User: How does a small protein grip a surface where aromatic side chains, which favor burial, sit among charged ones, which favor water? The target is lysozyme M1 from Amycolatopsis, and the design is a 63-residue minibinder.

Target: MVLFGLDIAHHQGGNPNLHQARAEGVEFVICKATEGSGFVDPRFDENIARAHKAGLLVGAYHYQRAGISAAAQVDNVRRTVPAGMPVIPDVEGNSGNVALTREIVDRLRAAGYPVPLLYLPRWYWLQIGKPKLAGLPPLWSSRYPDNAQGTIAEEYADVPAHYWDGFGGLGVALLQFSSSGRVAGYAPLDLNAFRGTRQEFAALLGGQSTPTDTDPMEDTNMELTEGEYQSRTAVVPKWAKEFTISRGFMGFQLHHVKWFGPSPETGTADVGTPQGELWIDPARPLVLKVPDGAVTAEVLYTLEGDQHGAVAAFR

Starting binder: MILKFKVKDKEVLKEVVKILAKIPLDEGDLKELDKEELVEMLKFYLKHEFDIKPFDIEIEIED

Predicted structure:
């Protein structure tokens, strides 16, 4: 399974439409927050809010600048990025060395930010002398098979397997495979791939922060569309107390709801009945209590009829 | 290997030449980079030194 996502900054000018991006296969977005000690991306707050509203997994990145102390750079992050959000150092041209990176990672973690990844393209690792990377987070690297514009599917189709090879003693966990993606009618975009499930990526990020300023039902509405044995995964908002599943005019088969904690090795099945399967219809919506510590919910279902899907939502 | 640059005007070209002269490349790096990685690196420095947007310049490599 391959999960796709974007990274964006103010340069995209409020593009792409992230609801449409999700319809086209985007599952996560990593938003530029800060650069050096003084730059704050003027669209960071907006981009985070848009990503949460679209139901995307969300992270932040900080562009590391050579010649600026780790303390000053992390202070910039602390003034900008909500507590507990994953922050990824972006180490590429003009970023300096990995000694600075290690200090930034240490200070970010001491300030309460997960640091699940390090952005480092192989070309920059070569340029700074092939340092050993042991002890740093797994790599988010960039390597492109070509520079042609294309959709997610077109751009990923030609990615050689060896682009996933690690370097410096670390593995590549996230691959930026294009800087020329077209998504939701907007180009060019950075496209990223994760070889795993949405649940595994949410766990890598240390769970998702809850939406801050939006209607809880609107932010977490997941349309369950037609198909047999379809699976959808939702990130559990911190404010959520209940998970609801309903369909407005006809029924469908719910096979399971599975809850996962911070570790993806385990899951707790919950369908709201002892039998583990349930028919949902307009007279019998399902309301489940969100278990303590739940990070993601998986919904497995079979739904017929193409007029309107069912809705799963947190409240 | 031939690098082709398509730029919108002579002022952009002057800045491209200045940037190319500043990029810290050595012979060992050139042996280990493939052509696509070299283009990625060049685009990075052109963007970040000149604010040259991807559509203002094209870089092609001929084998």

Expert: It has to cover the nonpolar surfaces while giving partners to any polar groups it shields from water. Every structure and binding outcome here comes from computation rather than experiment.

User: The first round changes the binder with Glu32Ile, Phe44Tyr and His48Phe. What happens?

Expert: Predicted binding is about the same, so the starting design stays. In the binder's loop, Ile32 still rests against target Leu126 but gives up the salt bridge to Lys130, which binder Asp29 picks up. On helix 2, Tyr44 hydrogen-bonds to target Glu92, and Phe48 reaches beyond target Tyr63 to Gly93 and Asn94. Binder Glu40 loses its hydrogen bonds, so gains and losses may cancel.

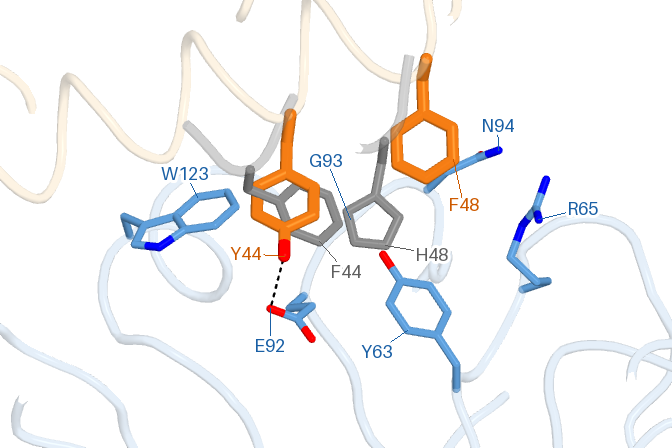
Phe44Tyr and His48Phe near target Tyr63, Glu92 and Trp123, with old side chains gray, new ones orange and target residues blue. Here and below, any dashes link polar atoms that lie close in one sampled model; a bond that most other predictions lack is treated as absent in the text.

User: What about Leu33Phe with Met41Thr?

Expert: The pair is computed to be strongly unfavorable. Originally, loop residue Leu33 and helix 2 residue Met41 both lie against target Trp123, and Leu33 also meets target Leu126. The variant cannot be placed reliably, but a bulkier ring and a short, polar threonine plausibly fit this nonpolar patch poorly.

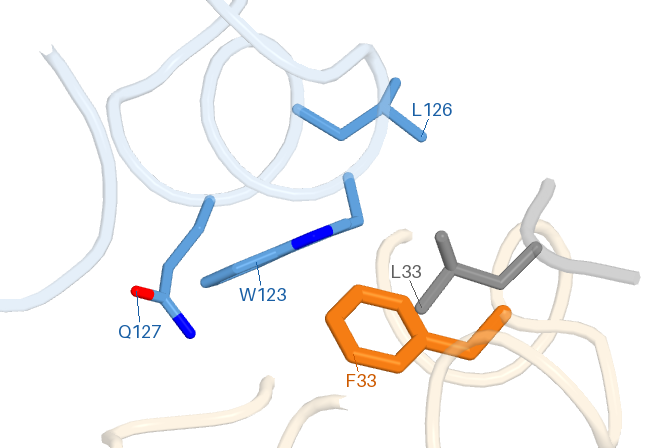
Leu33Phe, overlaid on the earlier design's pose, beside target Trp123, Leu126 and Gln127.

User: And Met41Glu, Tyr45Phe and His48Val, all on helix 2?

Expert: This variant is predicted to bind far worse, and its position on the target is uncertain. Judging from the old contacts, Glu41 would put a charge against target Trp123, Phe45 lacks the hydroxyl for bonding to target Gln127, and Val48 may fall short of target Tyr63.

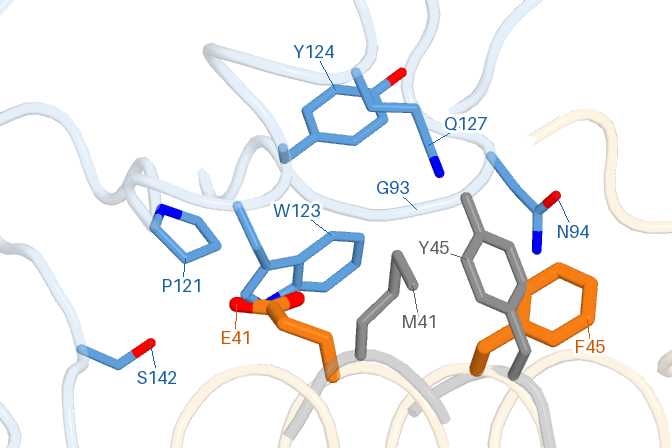
Tyr45Phe and Met41Glu, superimposed on the earlier pose, near target Gly93, Trp123 and Gln127.

User: How does Glu32Ile fare alongside Glu36Met?

Expert: The result is computed to be roughly neutral, and neither change is kept. Binder Asp29 again takes over the salt bridge to target Lys130. On helix 2, Met36 settles against target Tyr144, Asp146 and Asn147, where glutamate only grazed the surface, but binder Glu40 loses its hydrogen bonds to target Trp123 and Ser142.

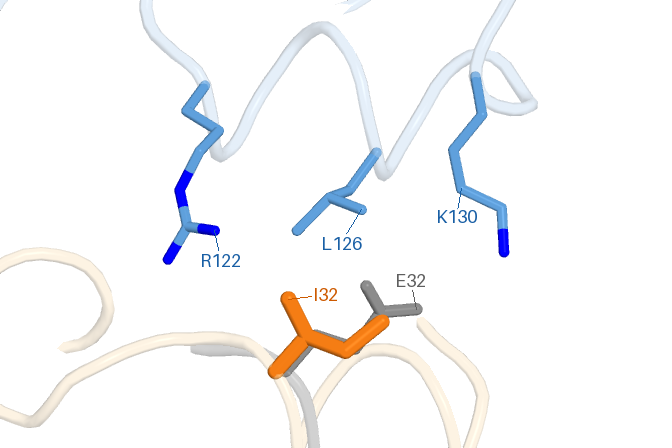
Glu32Ile beside target Arg122, Leu126 and Lys130.

User: What do Pro24Lys, Glu40Leu and Phe44Tyr do?

Expert: Together they are computed to be unfavorable. Lys24, in a binder loop, loses proline's contact with target Gln127. Leu40 keeps glutamate's neighbors, but its side chain cannot hydrogen-bond to target Trp123 or Ser142. Tyr44 adds bonds to target Tyr63 and the Gly93 backbone, apparently too little to compensate.

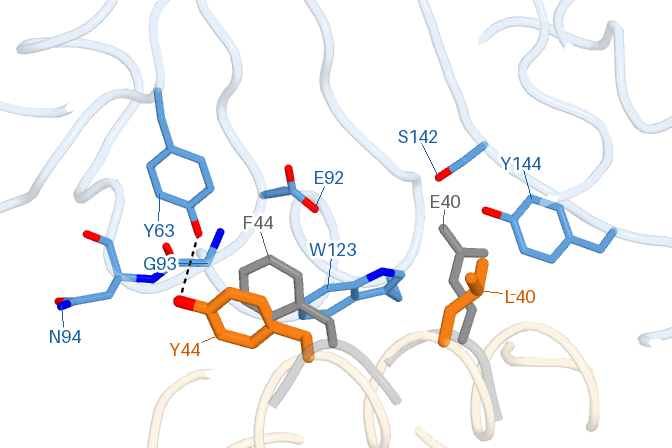
Phe44Tyr and Glu40Leu among target Tyr63, Gly93, Trp123 and Ser142.

User: Suppose the changes are Leu33Arg, Tyr45Leu and Lys47Asn.

Expert: That design is predicted to bind much worse, with no dependable bound arrangement. Arginine would bring charge to the patch formed by target Trp123 and Leu126, while Leu45 gives up the ring against target Gly93 and Trp123 and the bond to Gln127. Binder Lys47 only brushes target His11, so its replacement may matter less.

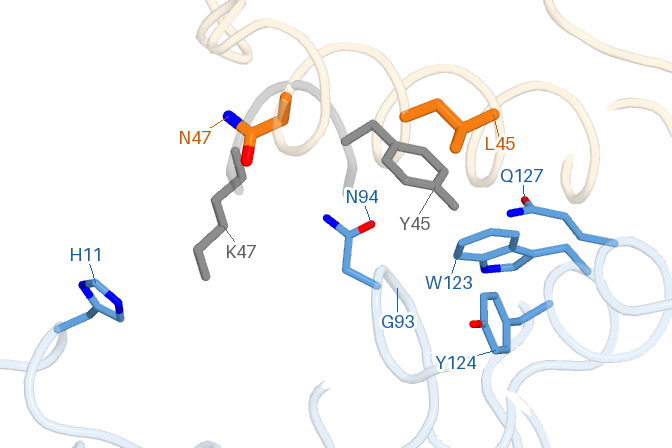
Tyr45Leu and Lys47Asn with target His11, Gly93, Trp123 and Gln127.

User: And Met41Asn with Tyr45His?

Expert: These are computed to be highly unfavorable. Both original side chains help cover target Trp123, and both replacements are smaller and more polar. Poorer coverage is a reasonable inference, though the modelled complex is too uncertain to show it.

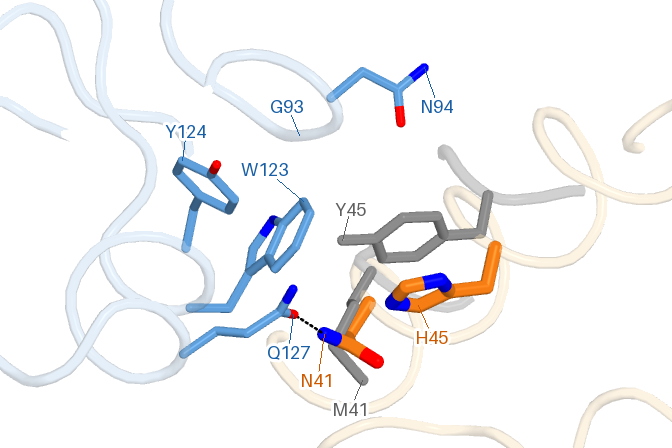
Tyr45His and Met41Asn near target Gly93, Trp123 and Gln127.

User: What comes of Ile19Leu and Glu40Gln?

Expert: The variant is predicted to bind better and becomes the best design so far. Gln40 still lies against target Trp123 and Tyr144 and hydrogen-bonds to Ser142, though no longer to Trp123. A neutral amide may be easier to bury there than a carboxylate. Position 19, on helix 1, makes no lasting target contact either way, but an indirect effect is possible. Binder Phe55 also gains contact with target Pro188.

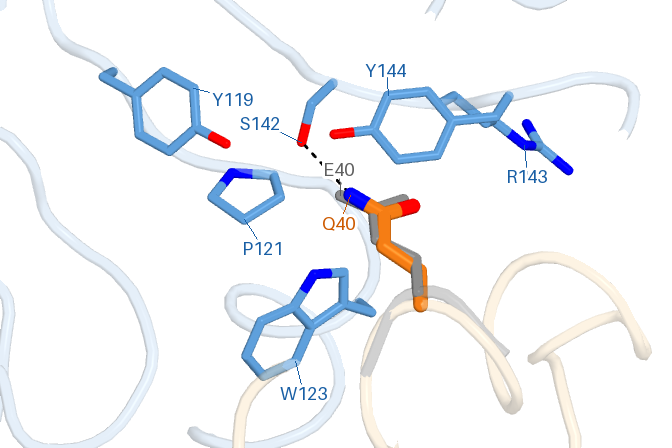
Glu40Gln among target Trp123, Ser142 and Tyr144.

User: Building on that, what about Lys43His and Phe55Gln?

Expert: This round is computed to be favorable, and both changes carry forward. His43 on helix 2 only skims target Asn147, as lysine did, and loop residue Gln55 touches target Pro188 less than phenylalanine did. Binder Gln40 gains a bond to the backbone of target Ser142, but the changed residues' own contacts don't explain the improvement.

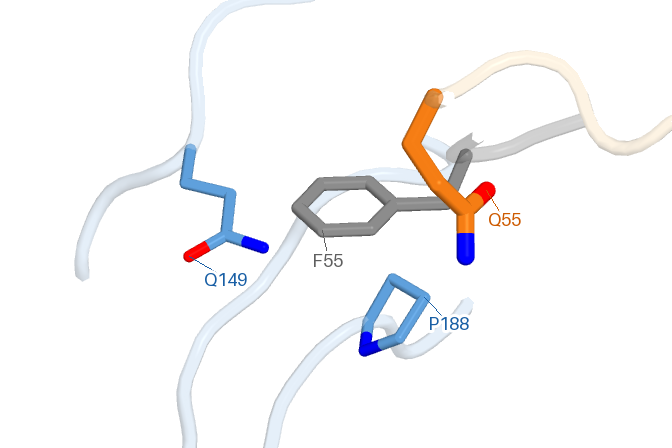
Phe55Gln near target Gln149 and Pro188.

User: How do Glu11Lys, Glu36Asp and His48Glu turn out?

Expert: With these, the design is predicted to bind better, making it the best design so far. Positions 36 and 48 had only glancing contacts. Now Asp36 forms a salt bridge with target Arg143 and a hydrogen bond with Tyr163, while Glu48 pairs with target Arg65. Position 11, on helix 1, stays off the interface. Matching acids to arginines probably helps, although no single change can be credited.

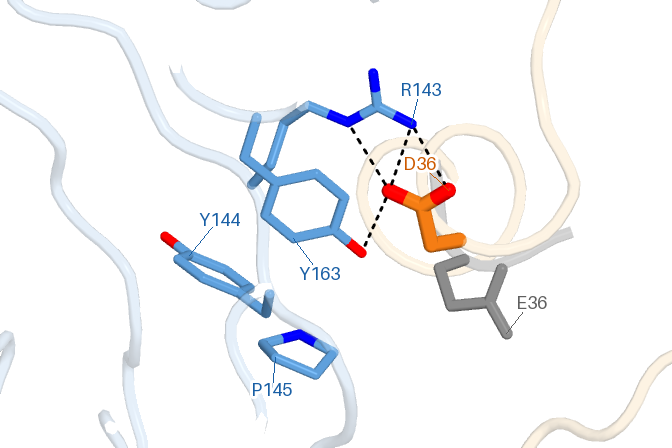
Glu36Asp beside target Arg143, Tyr144 and Tyr163.

User: What follows from Asp29Gly, Leu33Trp and Glu48Lys?

Expert: The combination is computed to be unfavorable. Gly29 loses aspartate's contacts with target Leu126 and Lys130. Trp33 keeps leucine's partners and adds target Gln127, yet binder Leu30 and Glu32 lose contacts, suggesting a disturbed loop. Lys48 trades the salt bridge with target Arg65 for one with target Glu35.

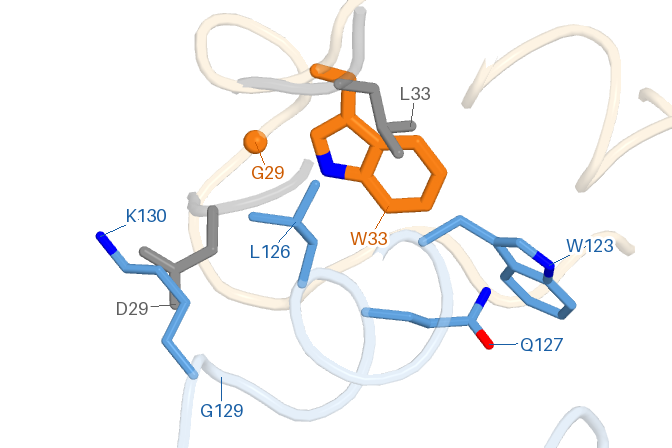
Leu33Trp and Asp29Gly near target Trp123, Leu126, Gln127 and Lys130.

User: And Glu32Ile, Glu37Ile and Gln40Glu?

Expert: This design is predicted to bind far worse, and no trustworthy placement emerges. Ile37 removes the helix 2 acid that pairs with target Arg122 and Arg143, Ile32 removes the one paired with target Lys130, and Glu40 restores a charge beside target Trp123. Since Glu32Ile appears in neutral rounds and Glu40 in the starting design, position 37 is the likeliest cause, though it isn't isolated.

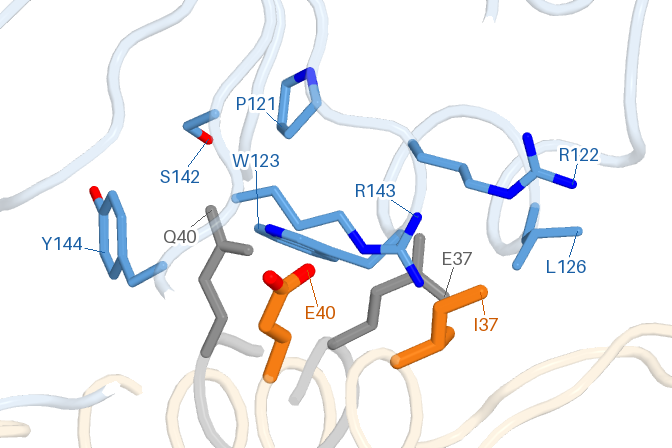
Gln40Glu and Glu37Ile with target Arg122, Trp123, Ser142 and Arg143.

User: What about Glu32Lys with Asp36Glu?

Expert: The resulting binder is predicted to bind worse. Lys32 still touches target Leu126, but sets a positive charge beside target Lys130 in place of a salt bridge. Glu36 rests on target Pro145 and loses aspartate's bonds to Arg143 and Tyr163, so side-chain length seems to matter even at equal charge.

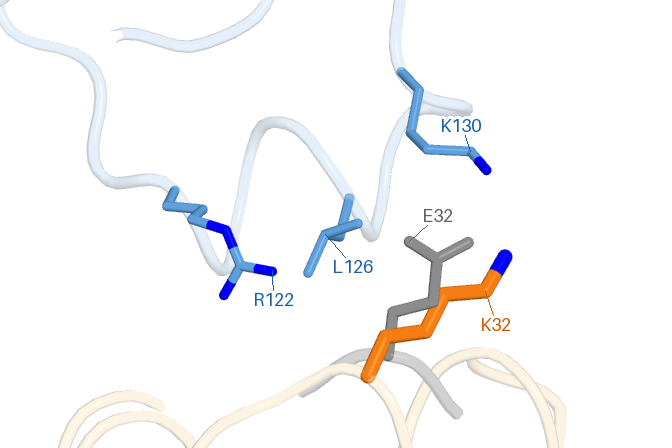
Glu32Lys beside target Arg122, Leu126 and Lys130.

User: And Glu37Arg with Glu48Tyr?

Expert: That pairing is computed to be very unfavorable. The new contacts can't be read reliably, but Arg37 would face target Arg122 and Arg143, probably turning attraction into repulsion, and neutral Tyr48 cannot keep the salt bridge to target Arg65.

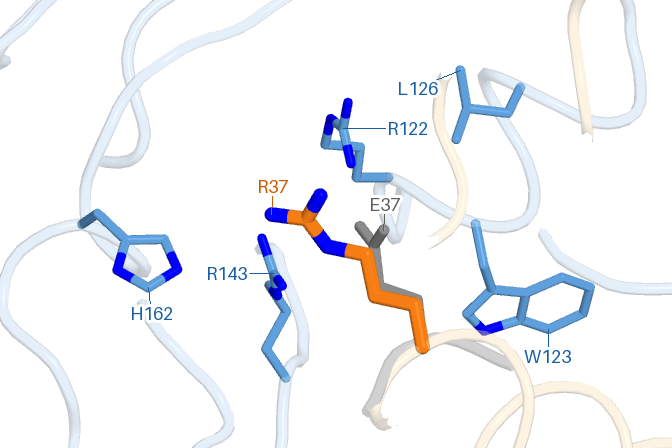
Glu37Arg, laid onto the earlier pose, near target Arg122, Trp123 and Arg143.

User: Which design comes out best overall?

Expert: The one from round ten, which is predicted to bind far better than the start and has a confidently modelled interface. It carries Glu11Lys, Ile19Leu, Glu36Asp, Glu40Gln, Lys43His, His48Glu and Phe55Gln.

Final binder: MILKFKVKDKKVLKEVVKLLAKIPLDEGDLKELDKDELVQMLHFYLKEEFDIKPQDIEIEIED

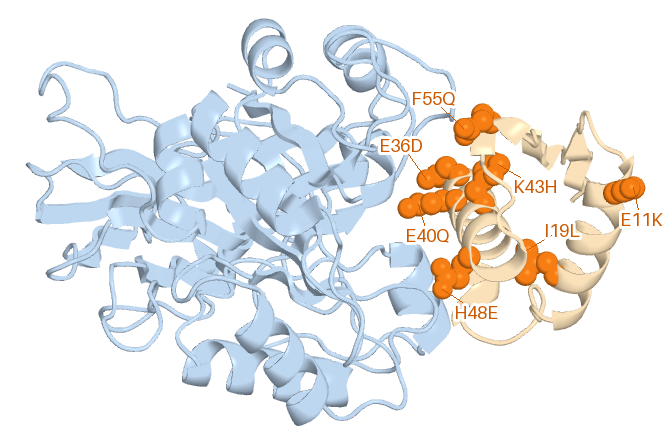
The whole final complex, with the target pale blue, the binder pale orange and side chains that differ from the start as orange spheres.

User: So what does this target want from a binder?

Expert: The predictions favor a nonpolar cover for target Trp123, supplied by binder Leu33, Met41, Phe44 and Tyr45, with that tyrosine also bonding to target Gln127. Beside it, they favor a neutral hydrogen-bonding side chain, binder Gln40, facing target Ser142.

Around this center, they favor acids on the binder: Glu32 for target Lys130, Asp34 and the short Asp36 for target Arg143, Glu37 for target Arg122 and Arg143, and Glu48 for target Arg65. Position 32 appears to tolerate isoleucine when binder Asp29 takes over its salt bridge.

The predictions argue against bulky or charged replacements at binder position 33, polar ones at 41, losing the tyrosine at 45 or the acid at 37, and positive charges facing the target's arginines and lysine. Because the changes come in groups, each of these preferences remains an inference.